Interviewer: What is the target, and where is the site?

Designer: It is MreB, a rod shape-determining protein from Campylobacterota, possibly just one domain. The site spans a strand and neighbouring helices and loops. All structures and binding outcomes here are computed, not measured.

Interviewer: The target sequence is: MLSMFKTQIFYVKIRENSFNIKCIDSGENIVLDAKTPFSSKRLLIGEFEVAEKLLRSGFKKLIKGFIAPIAVKHPLELVDDKLSGVEEKIFREIALSAGARKVKLWLGDELTDQELLSV

The starting antibody Fv is: VH: QVQLVESGGGVVQPGRSLRLSCAASGFTISTYDMHWVRQAPGKGLEWVAVMKLVGGDTDYVDSVKGRFTISRDNSKNTLYLQMNRLRAEDTAVYYCARDRVPIDLNDDKLLPNGMDVWGQGTTVTVSS VL: DIQMTQSPSSLSASVGDRVTITCRASQGISNNVGWYQQKPGKAPKRLIYAASFLQSGVPSRFSGSGSGTEFTLTISSVQPEDFVTYYCLQYYSYPFTFGGGTKVEIK

Folding the sequences together gives this model.
Amino acid sequence: MLSMFKTQIFYVKIRENSFNIKCIDSGENIVLDAKTPFSSKRLLIGEFEVAEKLLRSGFKKLIKGFIAPIAVKHPLELVDDKLSGVEEKIFREIALSAGARKVKLWLGDELTDQELLSV
Amino acid sequence: QVQLVESGGGVVQPGRSLRLSCAASGFTISTYDMHWVRQAPGKGLEWVAVMKLVGGDTDYVDSVKGRFTISRDNSKNTLYLQMNRLRAEDTAVYYCARDRVPIDLNDDKLLPNGMDVWGQGTTVTVSS
Amino acid sequence: DIQMTQSPSSLSASVGDRVTITCRASQGISNNVGWYQQKPGKAPKRLIYAASFLQSGVPSRFSGSGSGTEFTLTISSVQPEDFVTYYCLQYYSYPFTFGGGTKVEIK
């Protein structure tokens, strides 16, 4: 009954033209493959509006209750050792626009559910 | 399988130098904060140094500043600790460890989780 | 620098006892506390992170609590393998600092 006030955590894995979103609390997982490409040869997010709209559609399916989720973003492709400041801002703005209240970035190994609960 | 293996320890006289290595397998060291921690014989744990994933920034415990240098070679997936002008009080087992550090993009803060994986250690003895 | 005052420095317990170890920080450190177990001659092993989250693979008899300046590690029913040394770590700001350690000894 109190689940409507619980903050959800979405683990967002990003590959070329694809989002894999897992709601850690429920275990729900969706894969969103873009029909219109949002990646370019150099940037994982090259088309902001296309990526934002796709991510929003996924968040809309997964958000339950009144508290906007925390998004943990994990780009898995087209990312060298670190992101540029422009890339970080794009990741932030897309997730906020899609409905997250807080956005965290991770570039290491894939995180387990338990590791994600401590964000 | 995630693993850290330290090497390069030994017995040296005061004033001499050693370089420690920490070989990582199962993960990419440049995507984690990497640390050195030491433990003098019969004593507790002391944090020594960090190589941060963001910008390659470093930090050190005051007692080693100017003498120790942490570095990494991403092509070898290896962390190093160059220890110059060694003193008797540097005698310890030296561990490397990693820290998972997500970035809070709302305020650009680093979010350390604390050291989760440790190597088995390498012993440095500084004596005449 | 943030000081971590760990107490007690040692304690004696029988198998099955509840054991409580505390760390006090010299300033507020949110929940940026880890707890580590160290067996003689071995590297430390993380038990708890973020004050209260159990590391994967760690028995559920271990738990952590606290926030701000006071933190506790609890072993609900101590087992023979738990008679070793424990450390807290603050990772709120550099330099990271450990508590002085607590040796748990068999009574």
């Amino acid at each position: 009954m109190l689940s409507m006030f619980k903050t959800q955590i979405f683990y967002v894995k990003i590959r070329e033209n694809s989002f894999n979103i897992k709601c850690i609390d429920s275990g729900e997982n969706i894969v969103l493959d873009a029909k219109t490409p949002f990646s370019s040869k150099r940037l994982l997010i090259g088309e902001f509006e296309v990526a934002e709209k796709l991510l929003r559609s996924g968040f809309k399916k997964l958000i339950k209750g009144f508290i906007a989720p925390i998004a943990v973003k994990h780009p898995l492709e087209l990312v060298d050792d670190k992101l540029s400041g422009v890339e970080e801002k794009i990741f932030r703005e897309i997730a906020l626009s899609a409905g997250a209240r807080k956005v965290k970035l991770w570039l290491g190994d894939e995180l387990t559910d338990q590791e994600l609960l401590s964000v | 399988q995630v693993q850290l293996v330290e090497s390069g320890g030994g017995v040296v006289q005061p004033g001499r130098s050693l370089r420690l290595s920490c070989a990582a397998s199962g993960f990419t060291i440049s995507t984690y904060d990497m640390h050195w921690v030491r433990q003098a014989p019969g004593k507790g744990l002391e944090w020594v140094a960090v190589m941060k994933l963001v910008g390659g920034d470093t930090d050190y415990v005051d007692s080693v500043k100017g003498r120790f240098t942490i570095s990494r070679d991403n092509s070898k997936n290896t962390l190093y600790l160059q220890m110059n002008r060694l003193r008797a009080e540097d005698t310890a087992v030296y561990y490397c460890a990693r820290d998972r550090v997500p970035i809070d993009l709302n305020d650009d803060k680093l979010l350390p989780n604390g050291m989760d994986v440790w190597g088995q250690g390498t012993t440095v003895t500084v004596s005449s | 620098d943030i000081q971590m005052t760990q107490s007690p420095s040692s304690l004696s317990a029988s198998v099955g006892d509840r054991v409580t170890i505390t760390c006090r920080a010299s300033q507020g450190i949110s929940n940026n506390v880890g707890w580590y177990q160290q067996k003689p001659g071995k590297a430390p092993k993380r038990l708890i992170y973020a004050a209260s989250f159990l590391q994967s693979g760690v028995p559920s008899r271990f738990s952590g609590s606290g926030s701000g300046t006071e933190f506790t590690l609890t072993i609900s029913s101590v087992q023979p393998e738990d008679f070793v040394t424990y450390y807290c770590l603050q990772y709120y700001s550099y330099p990271f600092t450990f508590g002085g350690g607590t040796k748990v000894e068999i009574k």

Numbering is sequential along each chain, with HC and LC marking the binder's heavy and light chains. Is any binding benefit predicted from changing HC tyrosine 32 to arginine, HC asparagine 106 to leucine and LC tyrosine 49 to histidine?

Designer: HC Tyr32 touches target Trp106, Gly108 and Asp109, HC Asn106 hydrogen-bonds to the target backbone, and LC Tyr49 meets target Ser118. The changes are a large predicted liability, leaving no reliable pose. Lost hydrogen bonds may contribute.

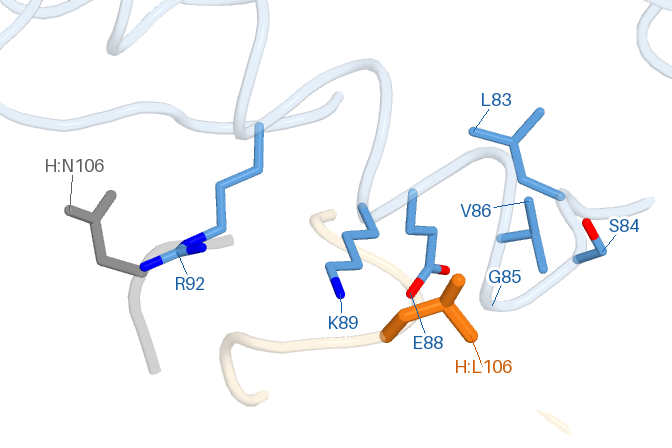
HC asparagine 106 to leucine, overlaid on the earlier pose, with the old side chain gray, the new orange, and target residues including Glu88 and Arg92 blue. In every panel, a dashed line is a polar contact in that particular model; the text counts only contacts that most of the models share.

Interviewer: Do HC threonine 31 to asparagine and HC leucine 105 to phenylalanine tighten or loosen the modelled complex?

Designer: HC Thr31 touches target Leu107, while HC Leu105 nestles among target Glu88, Phe91, Arg92, Val103 and Leu105. The modelled complex loosens greatly, with no trustworthy pose. The ring may not fit that pocket.

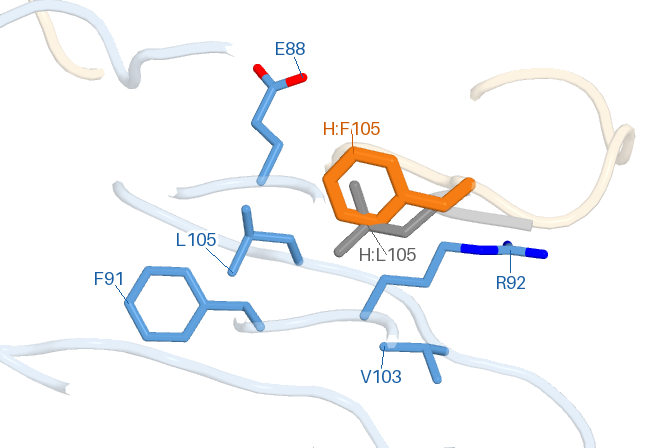
HC leucine 105 to phenylalanine, with target Glu88, Phe91 and Arg92.

Interviewer: True or false: HC glycine 26 to leucine, HC proline 102 to alanine and LC tyrosine 49 to glutamate would outperform the start.

Designer: The originals respectively graze target Asp109 and contact target Trp106 and Ser118. False, a tie is predicted, so the start stays. LC Glu49 hydrogen-bonds to target Ser118, while HC Leu26 and Ala102 only brush the target. Gains and losses may cancel.

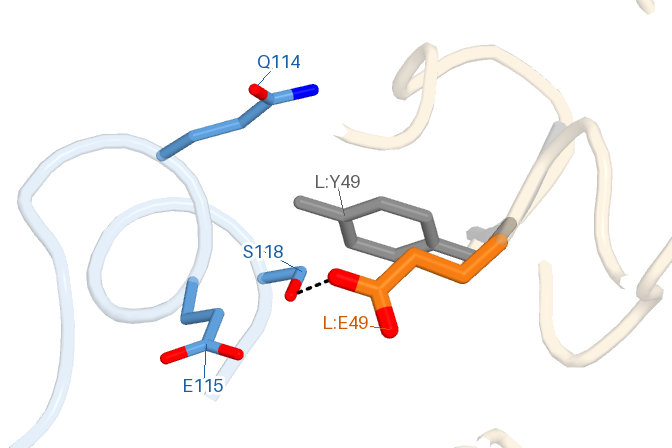
LC tyrosine 49 to glutamate, with target Gln114, Glu115 and Ser118.

Interviewer: Any benefit from HC aspartate 104 to isoleucine with HC leucine 105 to lysine?

Designer: The aspartate forms a salt bridge with target Lys102, and the leucine fills its pocket. None: predicted binding is far worse, with no dependable pose. Losing the bridge or burying a charge could be responsible.

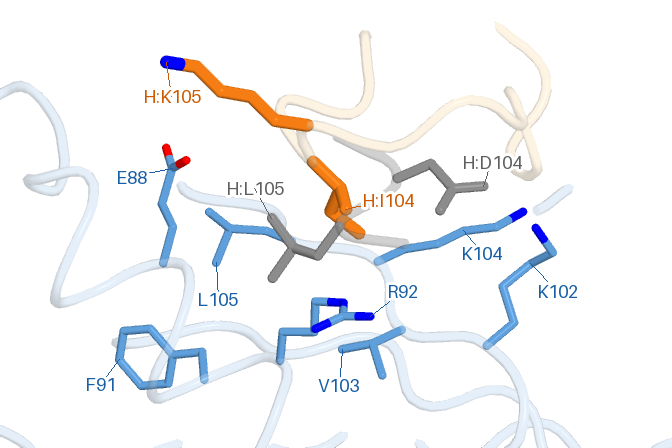
HC leucine 105 to lysine and aspartate 104 to isoleucine, overlaid on the earlier pose, with target Phe91 and Lys102.

Interviewer: Does HC proline 102 to phenylalanine tighten or loosen things?

Designer: The proline, in the third HC binding loop, rests against target Trp106. The change tightens the modelled complex and is kept. The ring reaches target Val72, Trp106, Leu111 and Val119, probably covering a hydrophobic patch that proline leaves open.

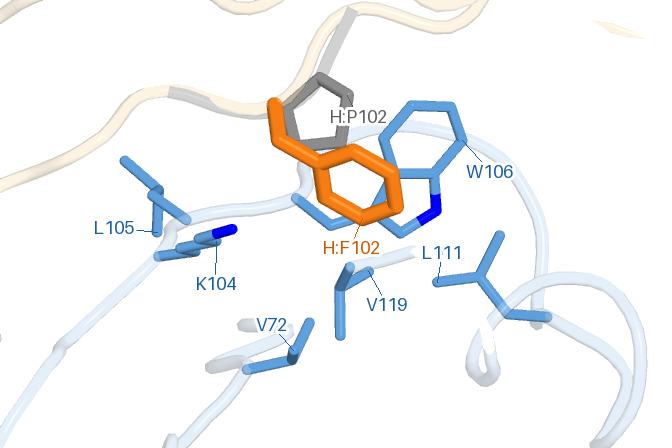
HC proline 102 to phenylalanine, with target Val72, Trp106, Leu111 and Val119.

Interviewer: Would HC threonine 31 to serine, HC phenylalanine 102 to asparagine and LC phenylalanine 53 to tyrosine beat the best design so far?

Designer: The originals respectively touch target Leu107, that patch, and target Leu117 and Ser118. No, the variant is predicted to underperform badly, with no reliable pose. Polar asparagine probably suits the patch poorly, though this step doesn't isolate it.

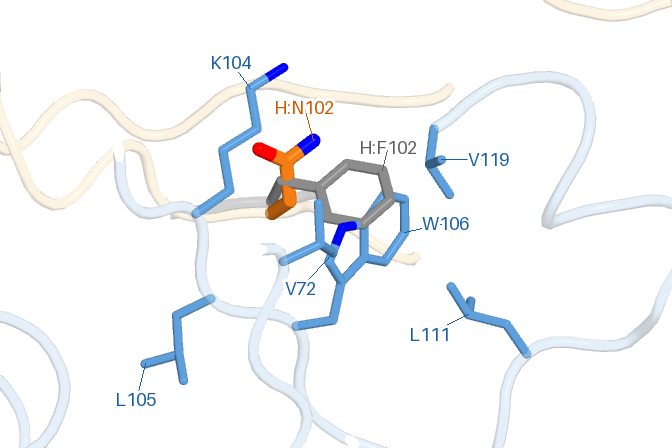
HC phenylalanine 102 to asparagine, with target Val72, Trp106 and Leu111.

Interviewer: Any benefit from HC aspartate 107 to glutamate, HC leucine 111 to aspartate and LC phenylalanine 53 to tyrosine?

Designer: HC Asp107 has no lasting contact, HC Leu111 leans on target Lys104, and LC Phe53 on target Leu117 and Ser118. Yes, a predicted benefit, and all three carry forward. HC Asp111 forms a salt bridge with target Lys104, LC Tyr53 hydrogen-bonds to target Leu117's backbone, and HC Glu107 stays free. HC Phe102 also gains target Lys104 and Leu116. The polar pairings may help, but the credit can't be divided.

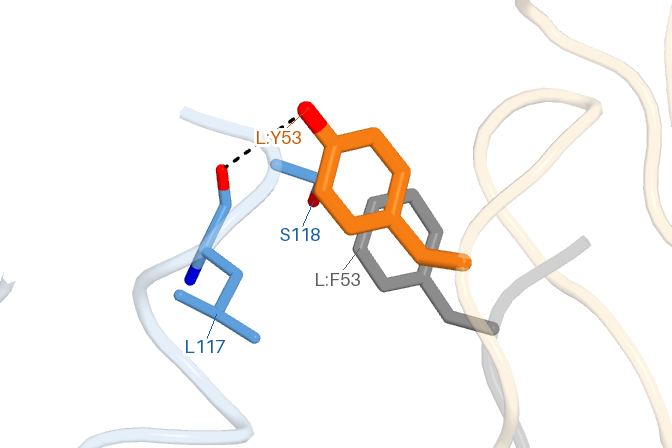
LC phenylalanine 53 to tyrosine, with target Leu117 and Ser118.

Interviewer: Does HC leucine 105 to phenylalanine alone tighten or loosen the complex?

Designer: The leucine still occupies the pocket by target Phe91. The computed complex loosens sharply, with no credible pose. The pocket apparently prefers a branched side chain to a bulky, flat ring.

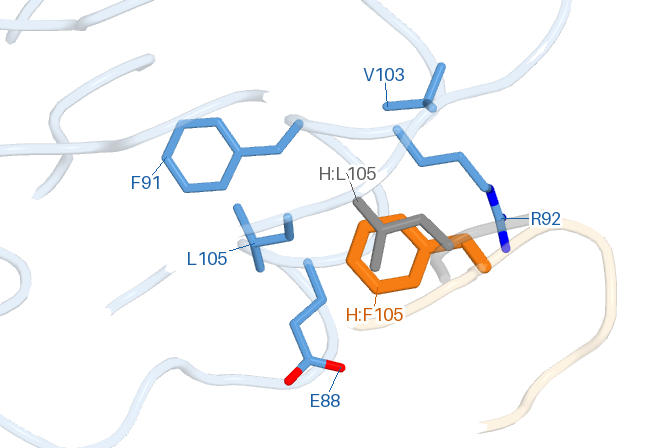
HC leucine 105 to phenylalanine, with target Phe91, Val103 and Leu105.

Interviewer: True or false: HC valine 101 to isoleucine with HC asparagine 106 to glutamate would outperform the best design so far.

Designer: The valine grazes target Trp106, and the asparagine hydrogen-bonds to the backbone of target Arg101 and Val103. False, it falls far behind in prediction, and its placement is uncertain. Glutamate, like leucine earlier, cannot donate side-chain hydrogen bonds, which may matter here.

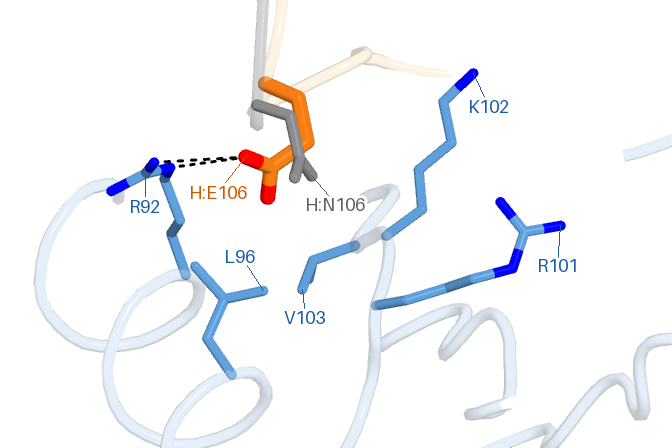
HC asparagine 106 to glutamate, with target Arg101, Lys102 and Val103.

Interviewer: Any benefit from HC tyrosine 32 to histidine?

Designer: At this stage the tyrosine, in the first HC loop, simply lies against target Trp106. No predicted benefit, no harm, so tyrosine stays. Histidine keeps that contact, suggesting either ring serves.

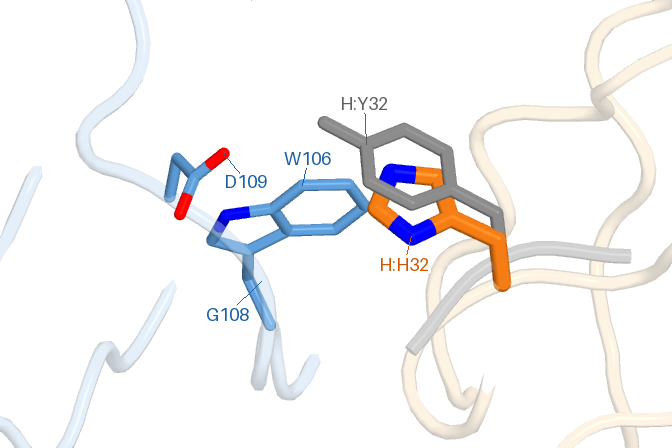
HC tyrosine 32 to histidine, with target Trp106, Gly108 and Asp109.

Interviewer: Do HC aspartate 57 to lysine and HC arginine 100 to serine tighten or loosen the complex?

Designer: The aspartate, in the second HC loop, has no stable contact. The arginine touches target Trp106 and Leu111 and forms a salt bridge with target Glu115. The modelled complex tightens, and both changes are kept. HC Ser100 retains only target Trp106, HC Lys57 stays free, and HC Tyr32 regains hydrogen bonds to target Asp109. A smaller residue may let the loops settle, but the contacts don't clearly explain the gain.

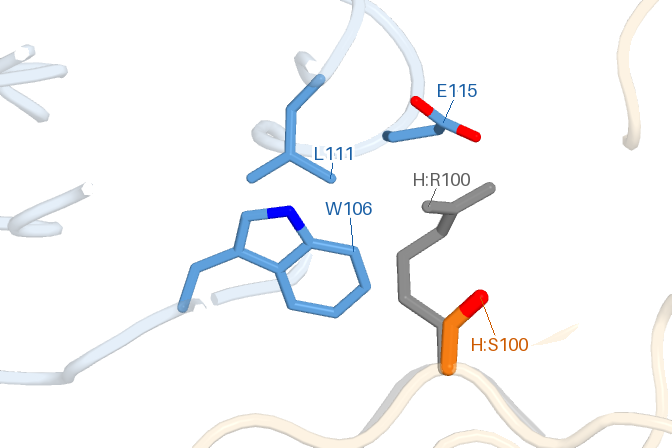
HC arginine 100 to serine, with target Trp106, Leu111 and Glu115.

Interviewer: Would HC aspartate 99 to glutamate with LC tyrosine 53 to phenylalanine outperform that design?

Designer: The aspartate has no steady target partner, and the tyrosine lies against target Leu117 and Ser118. No, it is predicted to underperform. Contacts at both positions are unchanged, leaving the loss unexplained.

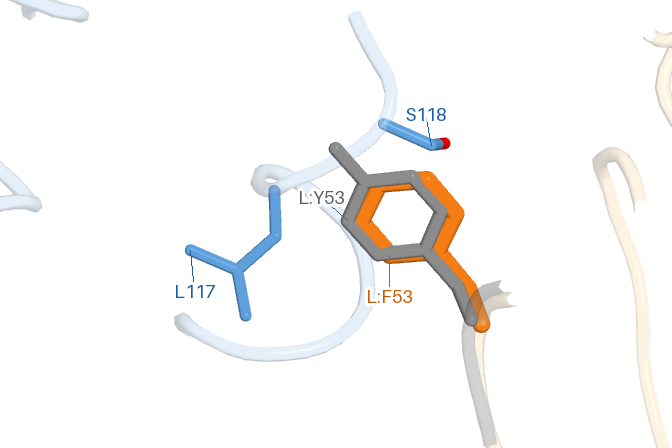
LC tyrosine 53 to phenylalanine, with target Leu117 and Ser118.

Interviewer: Any benefit from HC leucine 105 to lysine alone?

Designer: Besides filling its pocket, the leucine pairs backbone to backbone with target Val103. None, it's a severe predicted liability, with no convincing pose. Burying a charge there is probably costly, even near target Glu88.

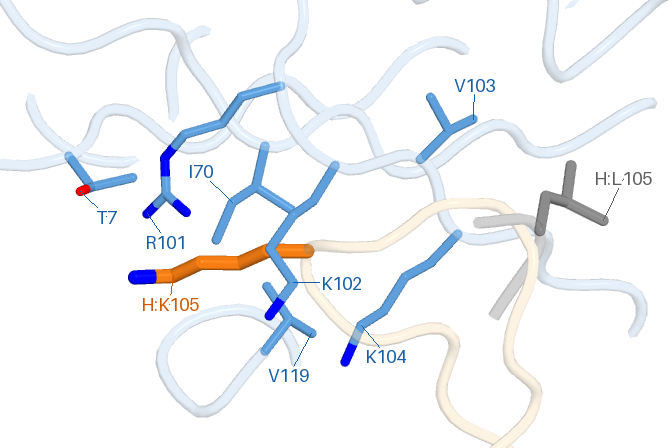
HC leucine 105 to lysine, overlaid on the earlier pose, with target Arg101, Lys102 and Val103.

Interviewer: Tighter or looser with HC serine 100 to lysine and HC phenylalanine 102 to valine?

Designer: The serine touches target Trp106, and the phenylalanine covers the hydrophobic patch and target Lys104. Much looser, in the model. HC Lys100 forms a salt bridge with target Glu115, but HC Val102 keeps only target Lys104. The bridge seemingly cannot make up for uncovering the patch.

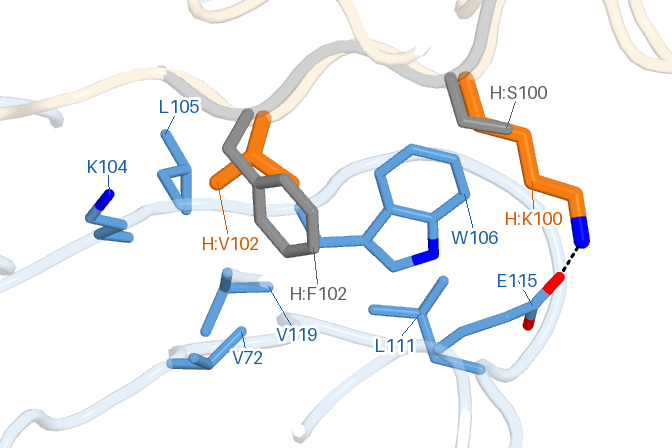
HC phenylalanine 102 to valine and serine 100 to lysine, with target Lys104, Trp106 and Glu115.

Interviewer: True or false: HC phenylalanine 102 to tryptophan with LC tyrosine 49 to phenylalanine would outperform the best design so far.

Designer: HC Phe102 covers the patch, while framework LC Tyr49 touches target Ser118 and hydrogen-bonds to target Gln114's backbone. False, predicted binding is weaker. Tryptophan additionally reaches target Glu115 and Leu116, but LC positions 49 and 54 lose their hydrogen bonds to target Gln114. The extra bulk or the missing hydroxyl could be responsible.

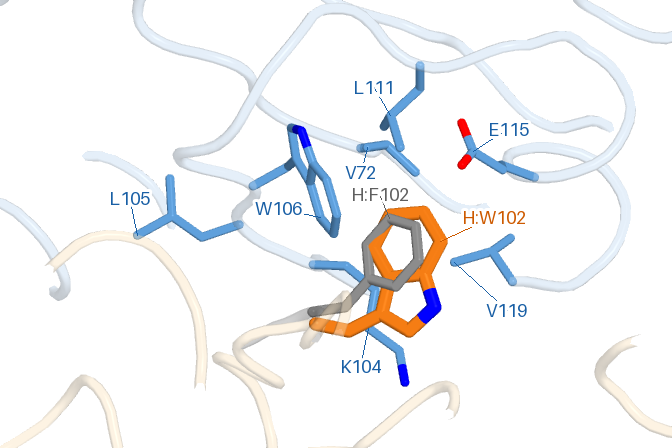
HC phenylalanine 102 to tryptophan, with target Val72, Trp106 and Glu115.

Interviewer: Which design is best overall?

Designer: The one carrying HC Lys57, Ser100, Phe102, Glu107 and Asp111 with LC Tyr53. It is predicted to bind far better than the start, with a confidently modelled interface.

Its sequence is: VH: QVQLVESGGGVVQPGRSLRLSCAASGFTISTYDMHWVRQAPGKGLEWVAVMKLVGGKTDYVDSVKGRFTISRDNSKNTLYLQMNRLRAEDTAVYYCARDSVFIDLNEDKLDPNGMDVWGQGTTVTVSS VL: DIQMTQSPSSLSASVGDRVTITCRASQGISNNVGWYQQKPGKAPKRLIYAASYLQSGVPSRFSGSGSGTEFTLTISSVQPEDFVTYYCLQYYSYPFTFGGGTKVEIK

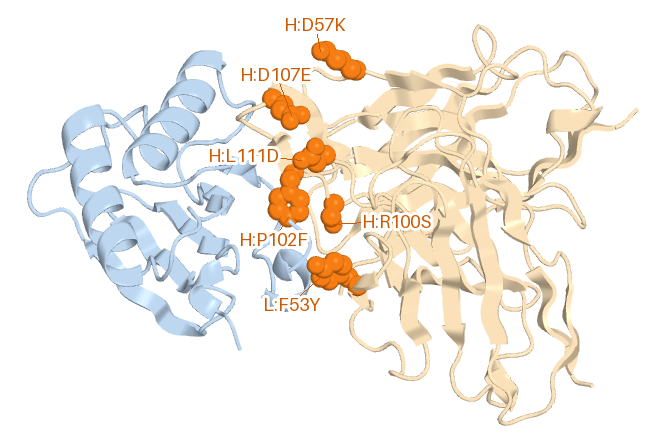
The final complex, with the target pale blue, the binder pale orange and side chains differing from the start as orange spheres.

Interviewer: What does this target want from a binder?

Designer: The predictions favor an interface carried by the third HC loop. That means leucine at HC 105 in the pocket, phenylalanine at HC 102 on the hydrophobic patch, and backbone pairing from HC Ile103 and Leu105 along the target strand, probably supported by HC Asn106. Less certainly, they favor aspartate at HC 111 facing target Lys104, a small residue at HC 100, a ring at HC 32, and tyrosines at LC 49 and 53.

They argue against an aromatic ring or positive charge at HC 105. Combined changes also caution against replacing HC Asn106 or making HC Phe102 smaller, polar or larger.